Designing a nanobody against a bacterial antibiotic biosynthesis monooxygenase family protein

This site posed a problem of mixed chemistry. Aromatic and aliphatic side chains from the target's strands and helices lay close to charged ones of both signs, so a binder had to cover greasy surface without leaving polar groups buried and unpaired. The target was a bacterial protein of the antibiotic biosynthesis monooxygenase family, possibly a single domain of it, and the binder was a 118-residue nanobody. Every interface here was predicted, and every change in binding was scored by a computer model, not measured.

Target sequence: MFIAVYEFDVKEGRESAFRAAWVEVTEAIYAQCGSLGSRLHSTNRPNIFVGYAQWPSRAQWEKDHVLLGEGYERARATMRDCLVSSKTIHELEVCDDYLQSEAAER

Starting nanobody: QVKLEESGGGLVQAGGSLRLSCAASGRTFGIDSMGWFRQTPGKERELVAAIYLASGRTHYADSVKGRFTISRDNAKSTVYLQMNSLKPEDTAVYYCAAETHARFTDYWGPGTQVTVSS

Structure prediction before any mutation:
Amino acid sequence: MFIAVYEFDVKEGRESAFRAAWVEVTEAIYAQCGSLGSRLHSTNRPNIFVGYAQWPSRAQWEKDHVLLGEGYERARATMRDCLVSSKTIHELEVCDDYLQSEAAER
Amino acid sequence: QVKLEESGGGLVQAGGSLRLSCAASGRTFGIDSMGWFRQTPGKERELVAAIYLASGRTHYADSVKGRFTISRDNAKSTVYLQMNSLKPEDTAVYYCAAETHARFTDYWGPGTQVTVSS
């Protein structure tokens, strides 16, 4: 399993707009690109958010995906406009996995 | 890898026009959108215009709507920014950017200076 970790530096006052746009963007990526889902995290640094994304493999993450949809396109443009910068800060391969799943039937 | 090369910047009088070009080379399949950002000293980069290469849909900052037009030539992997009715407030370094979908990987050109004199 491959993990991408992103750092987002969000313009002051744009945090709510960024988060709303990020949700629409990540939903489209999940629906169209074969990701395993993602989380967005606030941090102890103002305006810095961290994204955590799971993928079946690095190859699936690196694919030249084609995403369609007017809603996705507007959300992606809004997300970019909210940012000072974005970067991939870690590219990880899971070597040992001890995360405990929380499921309703557990 | 994608490389971006801008051209067409320069000095122009207020009310004038410029046309910026950005050529993408390298592995250009999988680019979701291309667009233009601008930056003045001491300020953050701001989106000016973007175009989605598959759909051709465009998005503009409110400050440039009706004055600027982004267009594409997919056969040449090139986007253009036609800037009309230029104002001194449009003075900035203009950066071309390209974006891939799922990787949040941005490619940036070196930037081109646009100066609008009063």

Residues were numbered sequentially along each chain, not by an antibody scheme. Each round made replacements in the nanobody serving as the template, the best design so far, and they were carried forward only if the result scored above it.

Round 1 combined R27N in CDR1, S55G in CDR2 and D106W in CDR3, and scored below the starting template. Binder S55 had hydrogen-bonded to target E73, while the other two positions had only grazed the target. The variant could not be placed reliably, so no new contacts were available to explain the drop.

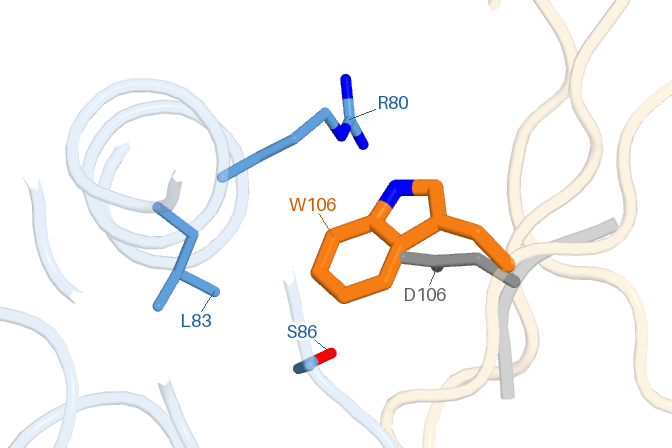
D106W beside target R80, L83 and S86, with the old side chain in gray, the new one in orange and target residues in blue. These views use one predicted model apiece and draw its polar contacts as dashes; the text counts only contacts that most of the models share.

Round 2, with R57S in CDR2 and R103K in CDR3, scored level with the template. Serine traded a salt bridge with target E73 for a hydrogen bond and let go of E70. Lysine kept the contact with target W61, reached E62 and made a backbone hydrogen bond to T88.

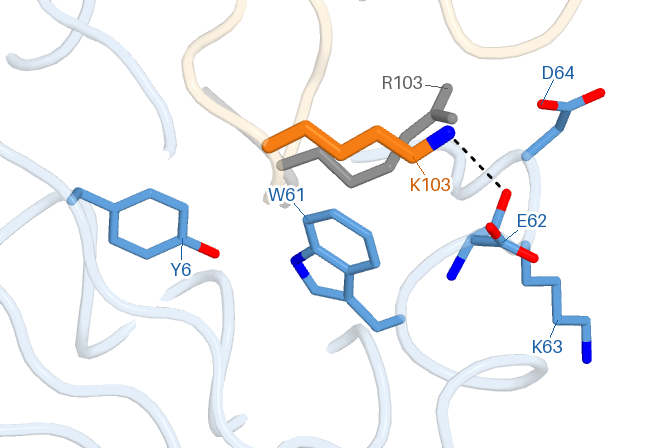
R103K near target W61, E62 and D64.

In round 3, S33Y in CDR1 left the score essentially unchanged. Tyrosine lay against target R80, which serine had only brushed, but binder D32 and R45 lost contacts with target Y72 and K11. The gains and losses may have cancelled.

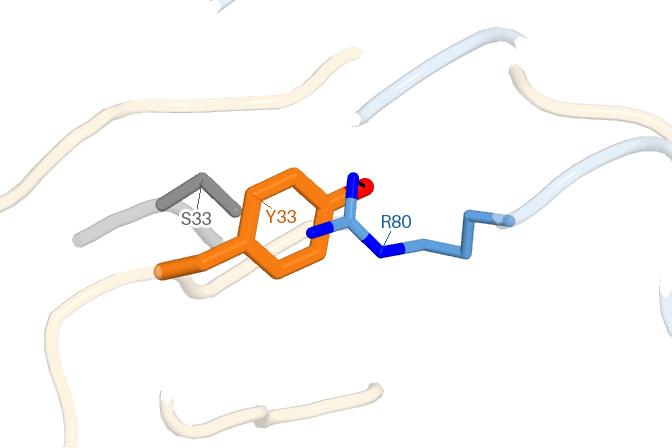
S33Y beside target R80.

Round 4 paired E99D with A102P, both in CDR3, and scored above the template, replacing it. The shorter acid kept the salt bridge to target R76 but lost the one to R80. Proline retained the backbone hydrogen bond to target Y6 and the contact with W55, and added I29 and H65. Its ring may have filled this largely nonpolar spot and stiffened the loop, though neither replacement was tested alone.

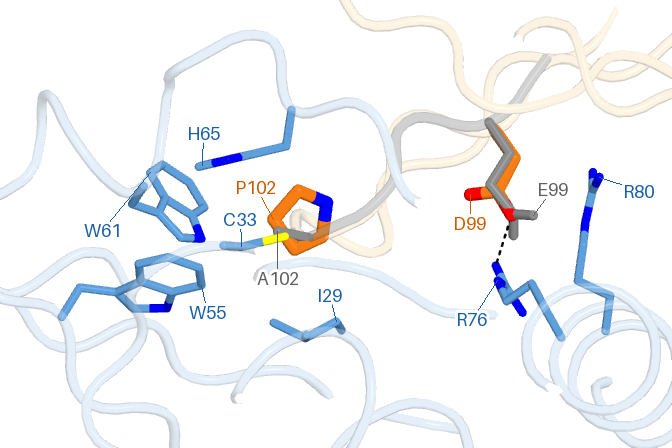
A102P and E99D among target I29, W55, H65, R76 and R80.

Round 5 brought F29S in CDR1, R57S and P102S, and the score stayed about even. Serines at binder positions 29 and 57 hydrogen-bonded to target D64 and E73, the latter in place of a salt bridge. Binder S102 lost proline's contacts with target I29 and H65, a possible cost that the other changes could have masked.

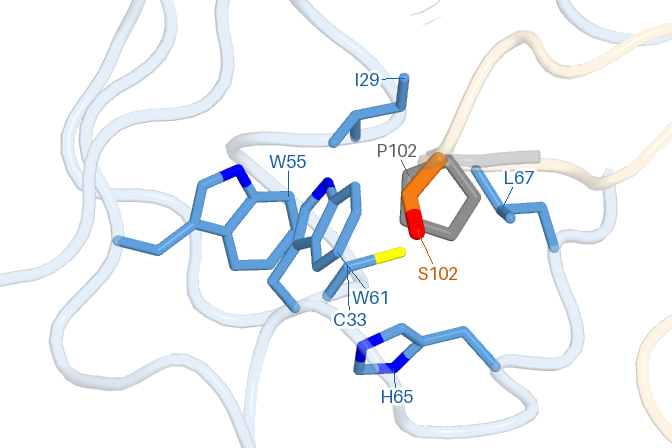
P102S near target I29, W55 and H65.

In round 6, Y52F in CDR2 scored far above the template and took its place. Removing the hydroxyl ended hydrogen bonds to the backbone of target E73 and A77, while the ring stayed against E73 and R76. Binder R103 also lost a salt bridge to target D64, so the contacts did not explain the gain. Perhaps the hydroxyl had cost more to strip of water than its bonds repaid.

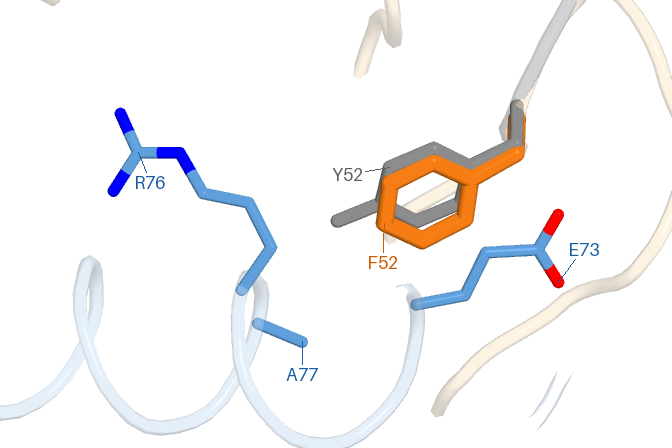
Y52F beside target E73, R76 and A77.

Round 7 introduced G30A in CDR1, F52K, and H101M in CDR3, which together scored far below the template. Alanine lost a backbone hydrogen bond to target D64, lysine gave up the ring's contact with R76, and methionine could not reproduce histidine's hydrogen bonds to Y72 and R76. Binder P102 and R103 also lost backbone bonds to target Y6 and T88, suggesting that CDR3 had shifted.

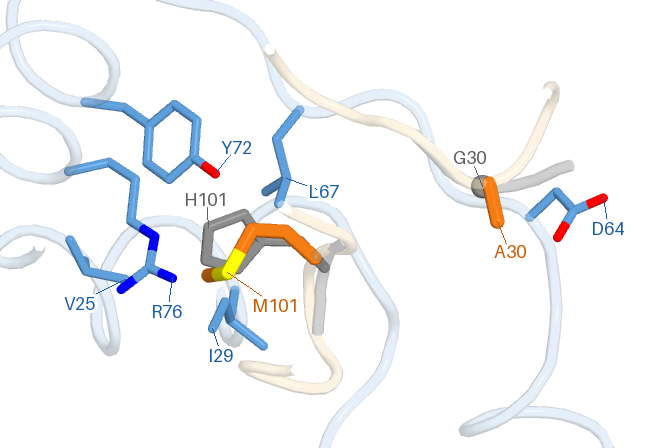
H101M and G30A with target D64, Y72 and R76.

F52V and R57S, in round 8, scored far below the template. Valine touched target E73 but no longer reached R76, and serine again swapped the E73 salt bridge for a hydrogen bond. Since R57S had appeared in two neutral rounds, the missing ring was the likelier cause.

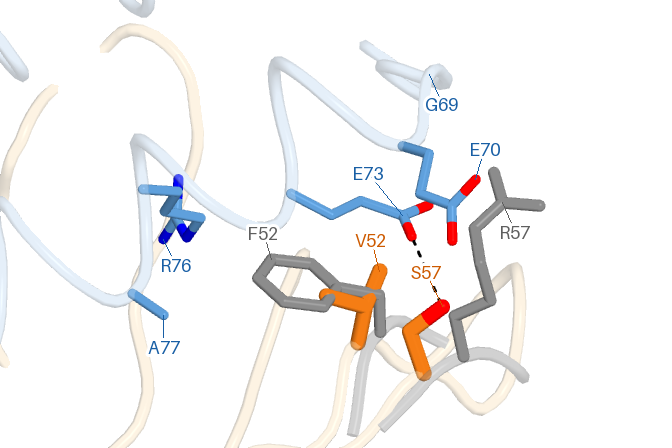
R57S and F52V near target E70, E73 and R76.

Round 9 tested S55Y alone, and the score fell far below the template's. Serine had hydrogen-bonded to target E73, whereas tyrosine lost that bond and merely skimmed L68. The bulky ring probably held its hydroxyl too far out to meet the carboxylate.

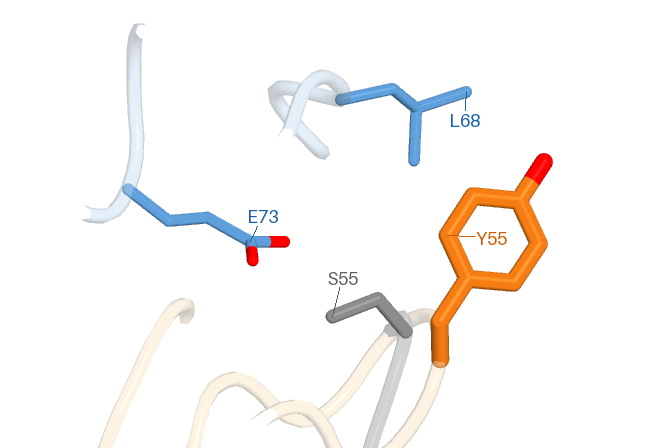
S55Y with target L68 and E73.

Round 10, combining F29I with F104W in CDR3, scored below the template. The binder's new isoleucine kept target D64 but lost K63. Tryptophan still sat among target Y6, F8, V25, I29 and M79 and added a backbone hydrogen bond with K87, but it lost R76. The larger ring may have fitted less neatly, although the isoleucine could have shared the blame.

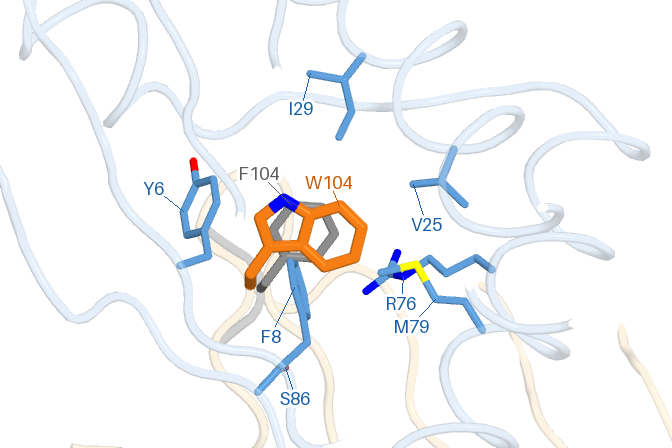
F104W among target Y6, F8, V25, I29, R76 and M79.

In round 11, H59L in CDR2 and D106W gave a design that scored below the template. Leucine nearly lost histidine's contact with target A77. Tryptophan spread over target R80, L83, S85 and S86 but sacrificed aspartate's salt bridge to R80, which suggested that extra covered surface was a poor substitute for charge pairing here.

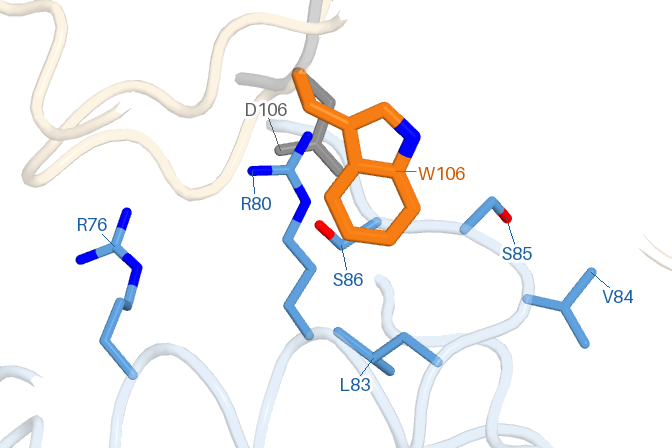
D106W near target R80, L83, S85 and S86.

Round 12 made the single replacement F104L and scored far below the template. Leucine kept target Y6, F8 and the backbone hydrogen bond to S86, but lost V25, I29, R76 and M79. Being hydrophobic was apparently not enough, and the pocket seemed to need the reach and flat face of a ring.

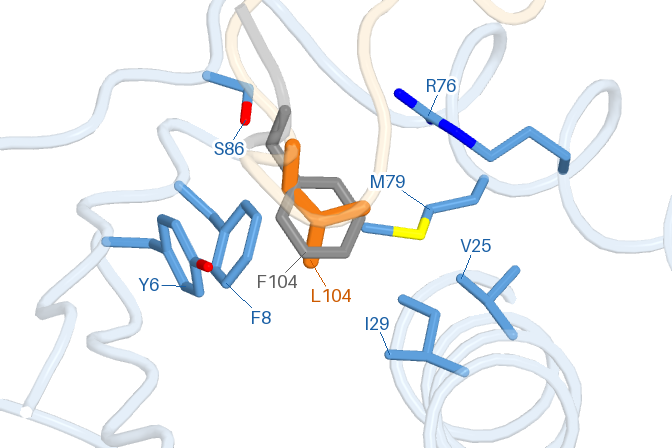
F104L among target Y6, F8, V25, I29, R76 and M79.

A97G and A98R, at the base of CDR3, scored below the template in round 13. Both alanines had been in faint contact with target R80, and neither new residue engaged the target consistently. Binder F29 also lost target D64. The contacts explained little, though a change in the loop's support was plausible.

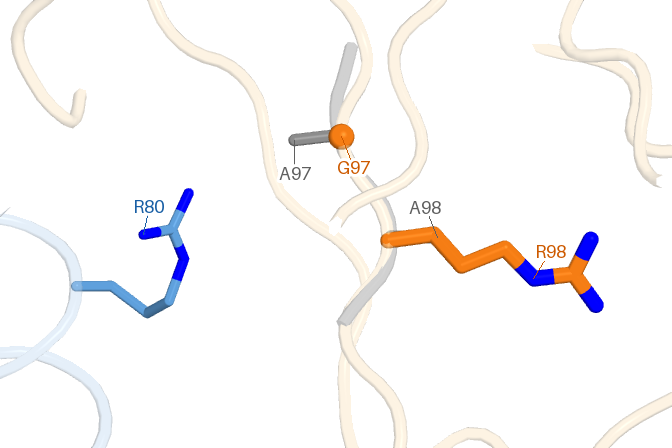
A98R and A97G near target R80.

Round 14 joined F52I to A97D and scored far below the template. Isoleucine kept target E73 and R76, and the new aspartate formed a salt bridge with R80. However, binder D106 lost its own bridge to R80, and binder G30 and F104 lost contacts with target D64 and R76. The acids may have competed for one arginine, and a branched side chain may have imitated the ring poorly.

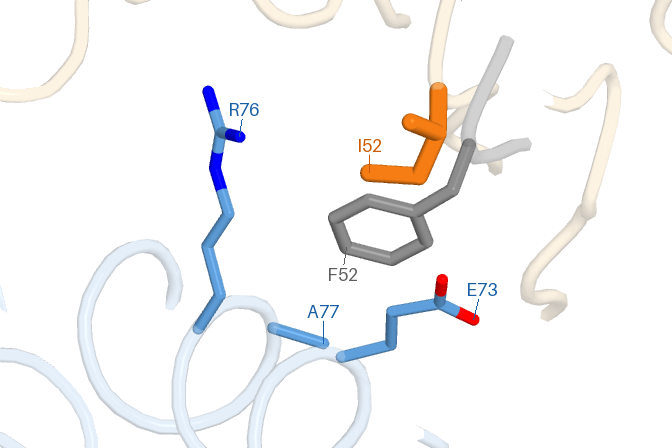
F52I beside target E73, R76 and A77.

In round 15, D32S in CDR1 and A97S scored above the template and were carried forward. Binder position 32 gave up its hydrogen bond and packing with target Y72, while S97 gained a hydrogen bond to target R80. The small neutral hydroxyl may have engaged the arginine without displacing another partner, and shedding a partly buried acid may also have helped.

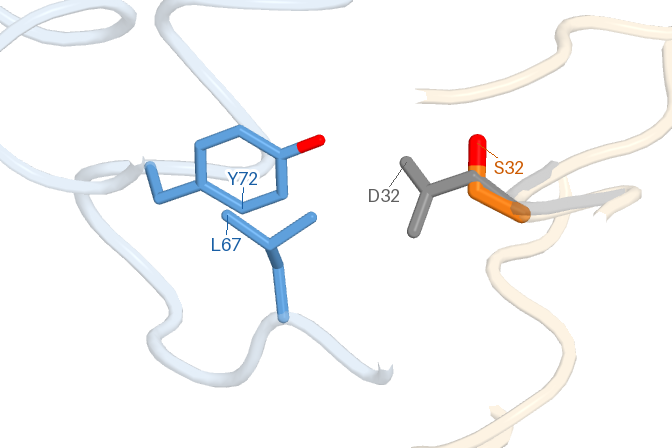
D32S near target L67 and Y72.

Round 16, with G30H and R103V, scored below the template. Histidine made fuller contact with target D64 than glycine had. Valine still touched target W61 but lost arginine's hydrogen bonds to E62 and T88. Given that lysine had been tolerated, position 103 seemed to suit a long, basic side chain.

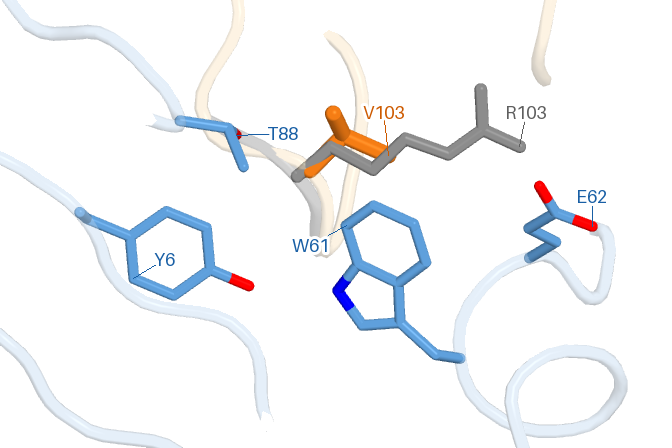
R103V near target W61, E62 and T88.

Round 17 combined F52K with P102Y and scored far below the template. No dependable binding arrangement emerged, so the cause remained uncertain. Lysine removed the ring that had rested on target E73 and R76, and tyrosine may have been too large for proline's place among target I29, W55 and H65.

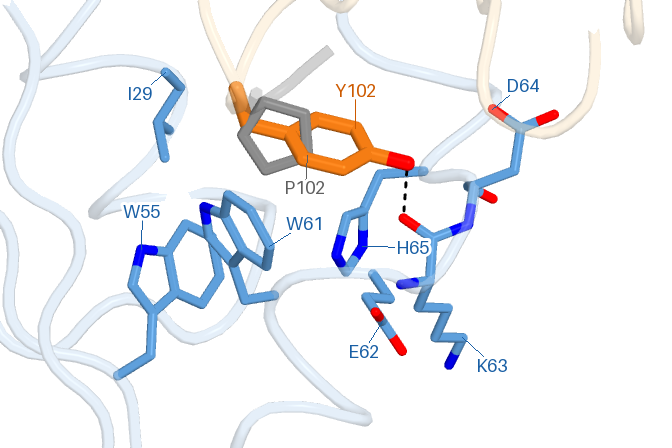
P102Y among target I29, W55, W61 and H65.

With S55D and P102D, round 18 scored far below the template. Binder D55 touched target L68 but put a negative charge beside E73, where serine had made a hydrogen bond. Binder D102 kept target Y6 and I29 but lost W55 and H65. Charge repulsion and a carboxylate in nonpolar surroundings were both likely penalties.

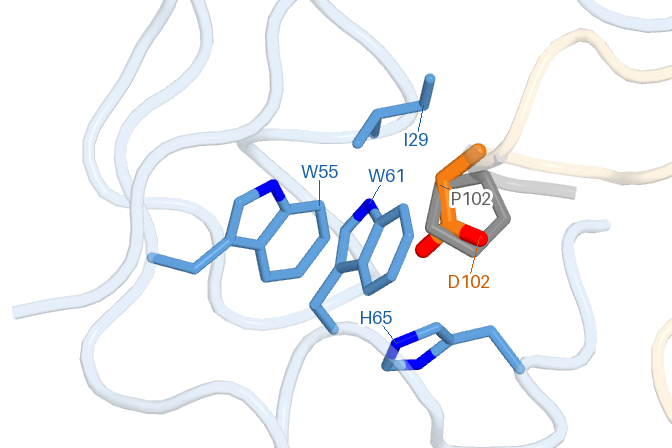
P102D among target I29, W55 and H65.

Round 19 made F29S, R57N and H101I, scored above the template and succeeded it. Serine hydrogen-bonded to target D64, and asparagine replaced the E73 salt bridge with a hydrogen bond while keeping close contact. Isoleucine gave up histidine's hydrogen bond to target Y72, kept L67, Y72 and R76, and added I29. Better nonpolar filling was a plausible benefit, but the replacements were not separated.

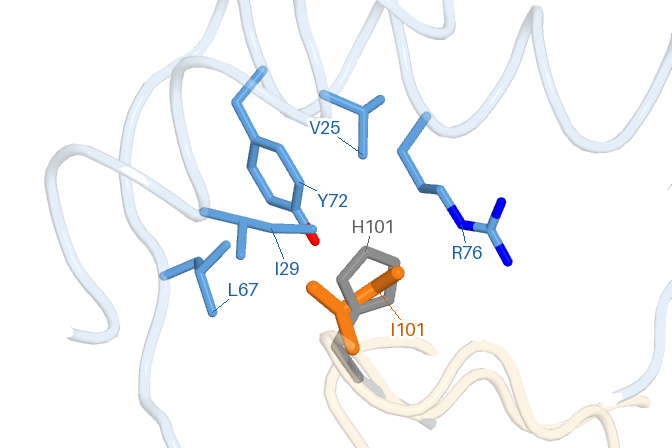
H101I among target I29, L67, Y72 and R76.

The round 19 design was the best overall. It carried F29S, D32S, Y52F, R57N, A97S, E99D, H101I and A102P, scored far above the start and had a confidently predicted interface.

Final nanobody: QVKLEESGGGLVQAGGSLRLSCAASGRTSGISSMGWFRQTPGKERELVAAIFLASGNTHYADSVKGRFTISRDNAKSTVYLQMNSLKPEDTAVYYCSADTIPRFTDYWGPGTQVTVSS

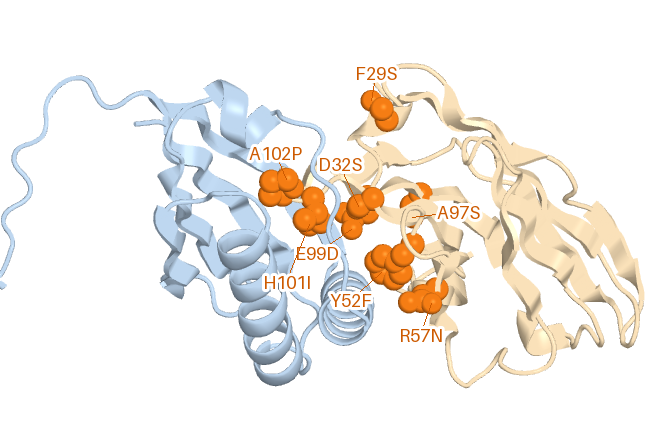
The final complex, with the target in pale blue, the binder in pale orange and side chains that differ from the start as orange spheres.

The predictions favored a nonpolar CDR3 tip surrounded by well-matched polar contacts. Binder F104 filled the pocket formed by target Y6, F8, V25, I29 and M79, with compact I101 and P102 alongside. In CDR2, phenylalanine was preferred at position 52, against target E73 and R76, and small neutral hydrogen-bond donors at 55 and 57 suited E73. Binder D99 and D106 paired with target R76 and R80, S97 added a hydrogen bond to R80, and a long basic residue at 103 lay against target W61.

For predicted binding, the clearest things to avoid were leucine at binder position 104, tyrosine at 55 and restoring the hydroxyl at 52. Combined replacements also argued, less directly, against nonaromatic residues at 52, acids at 55, 97 or 102, a bulky ring at 102 and losing the acid at 106.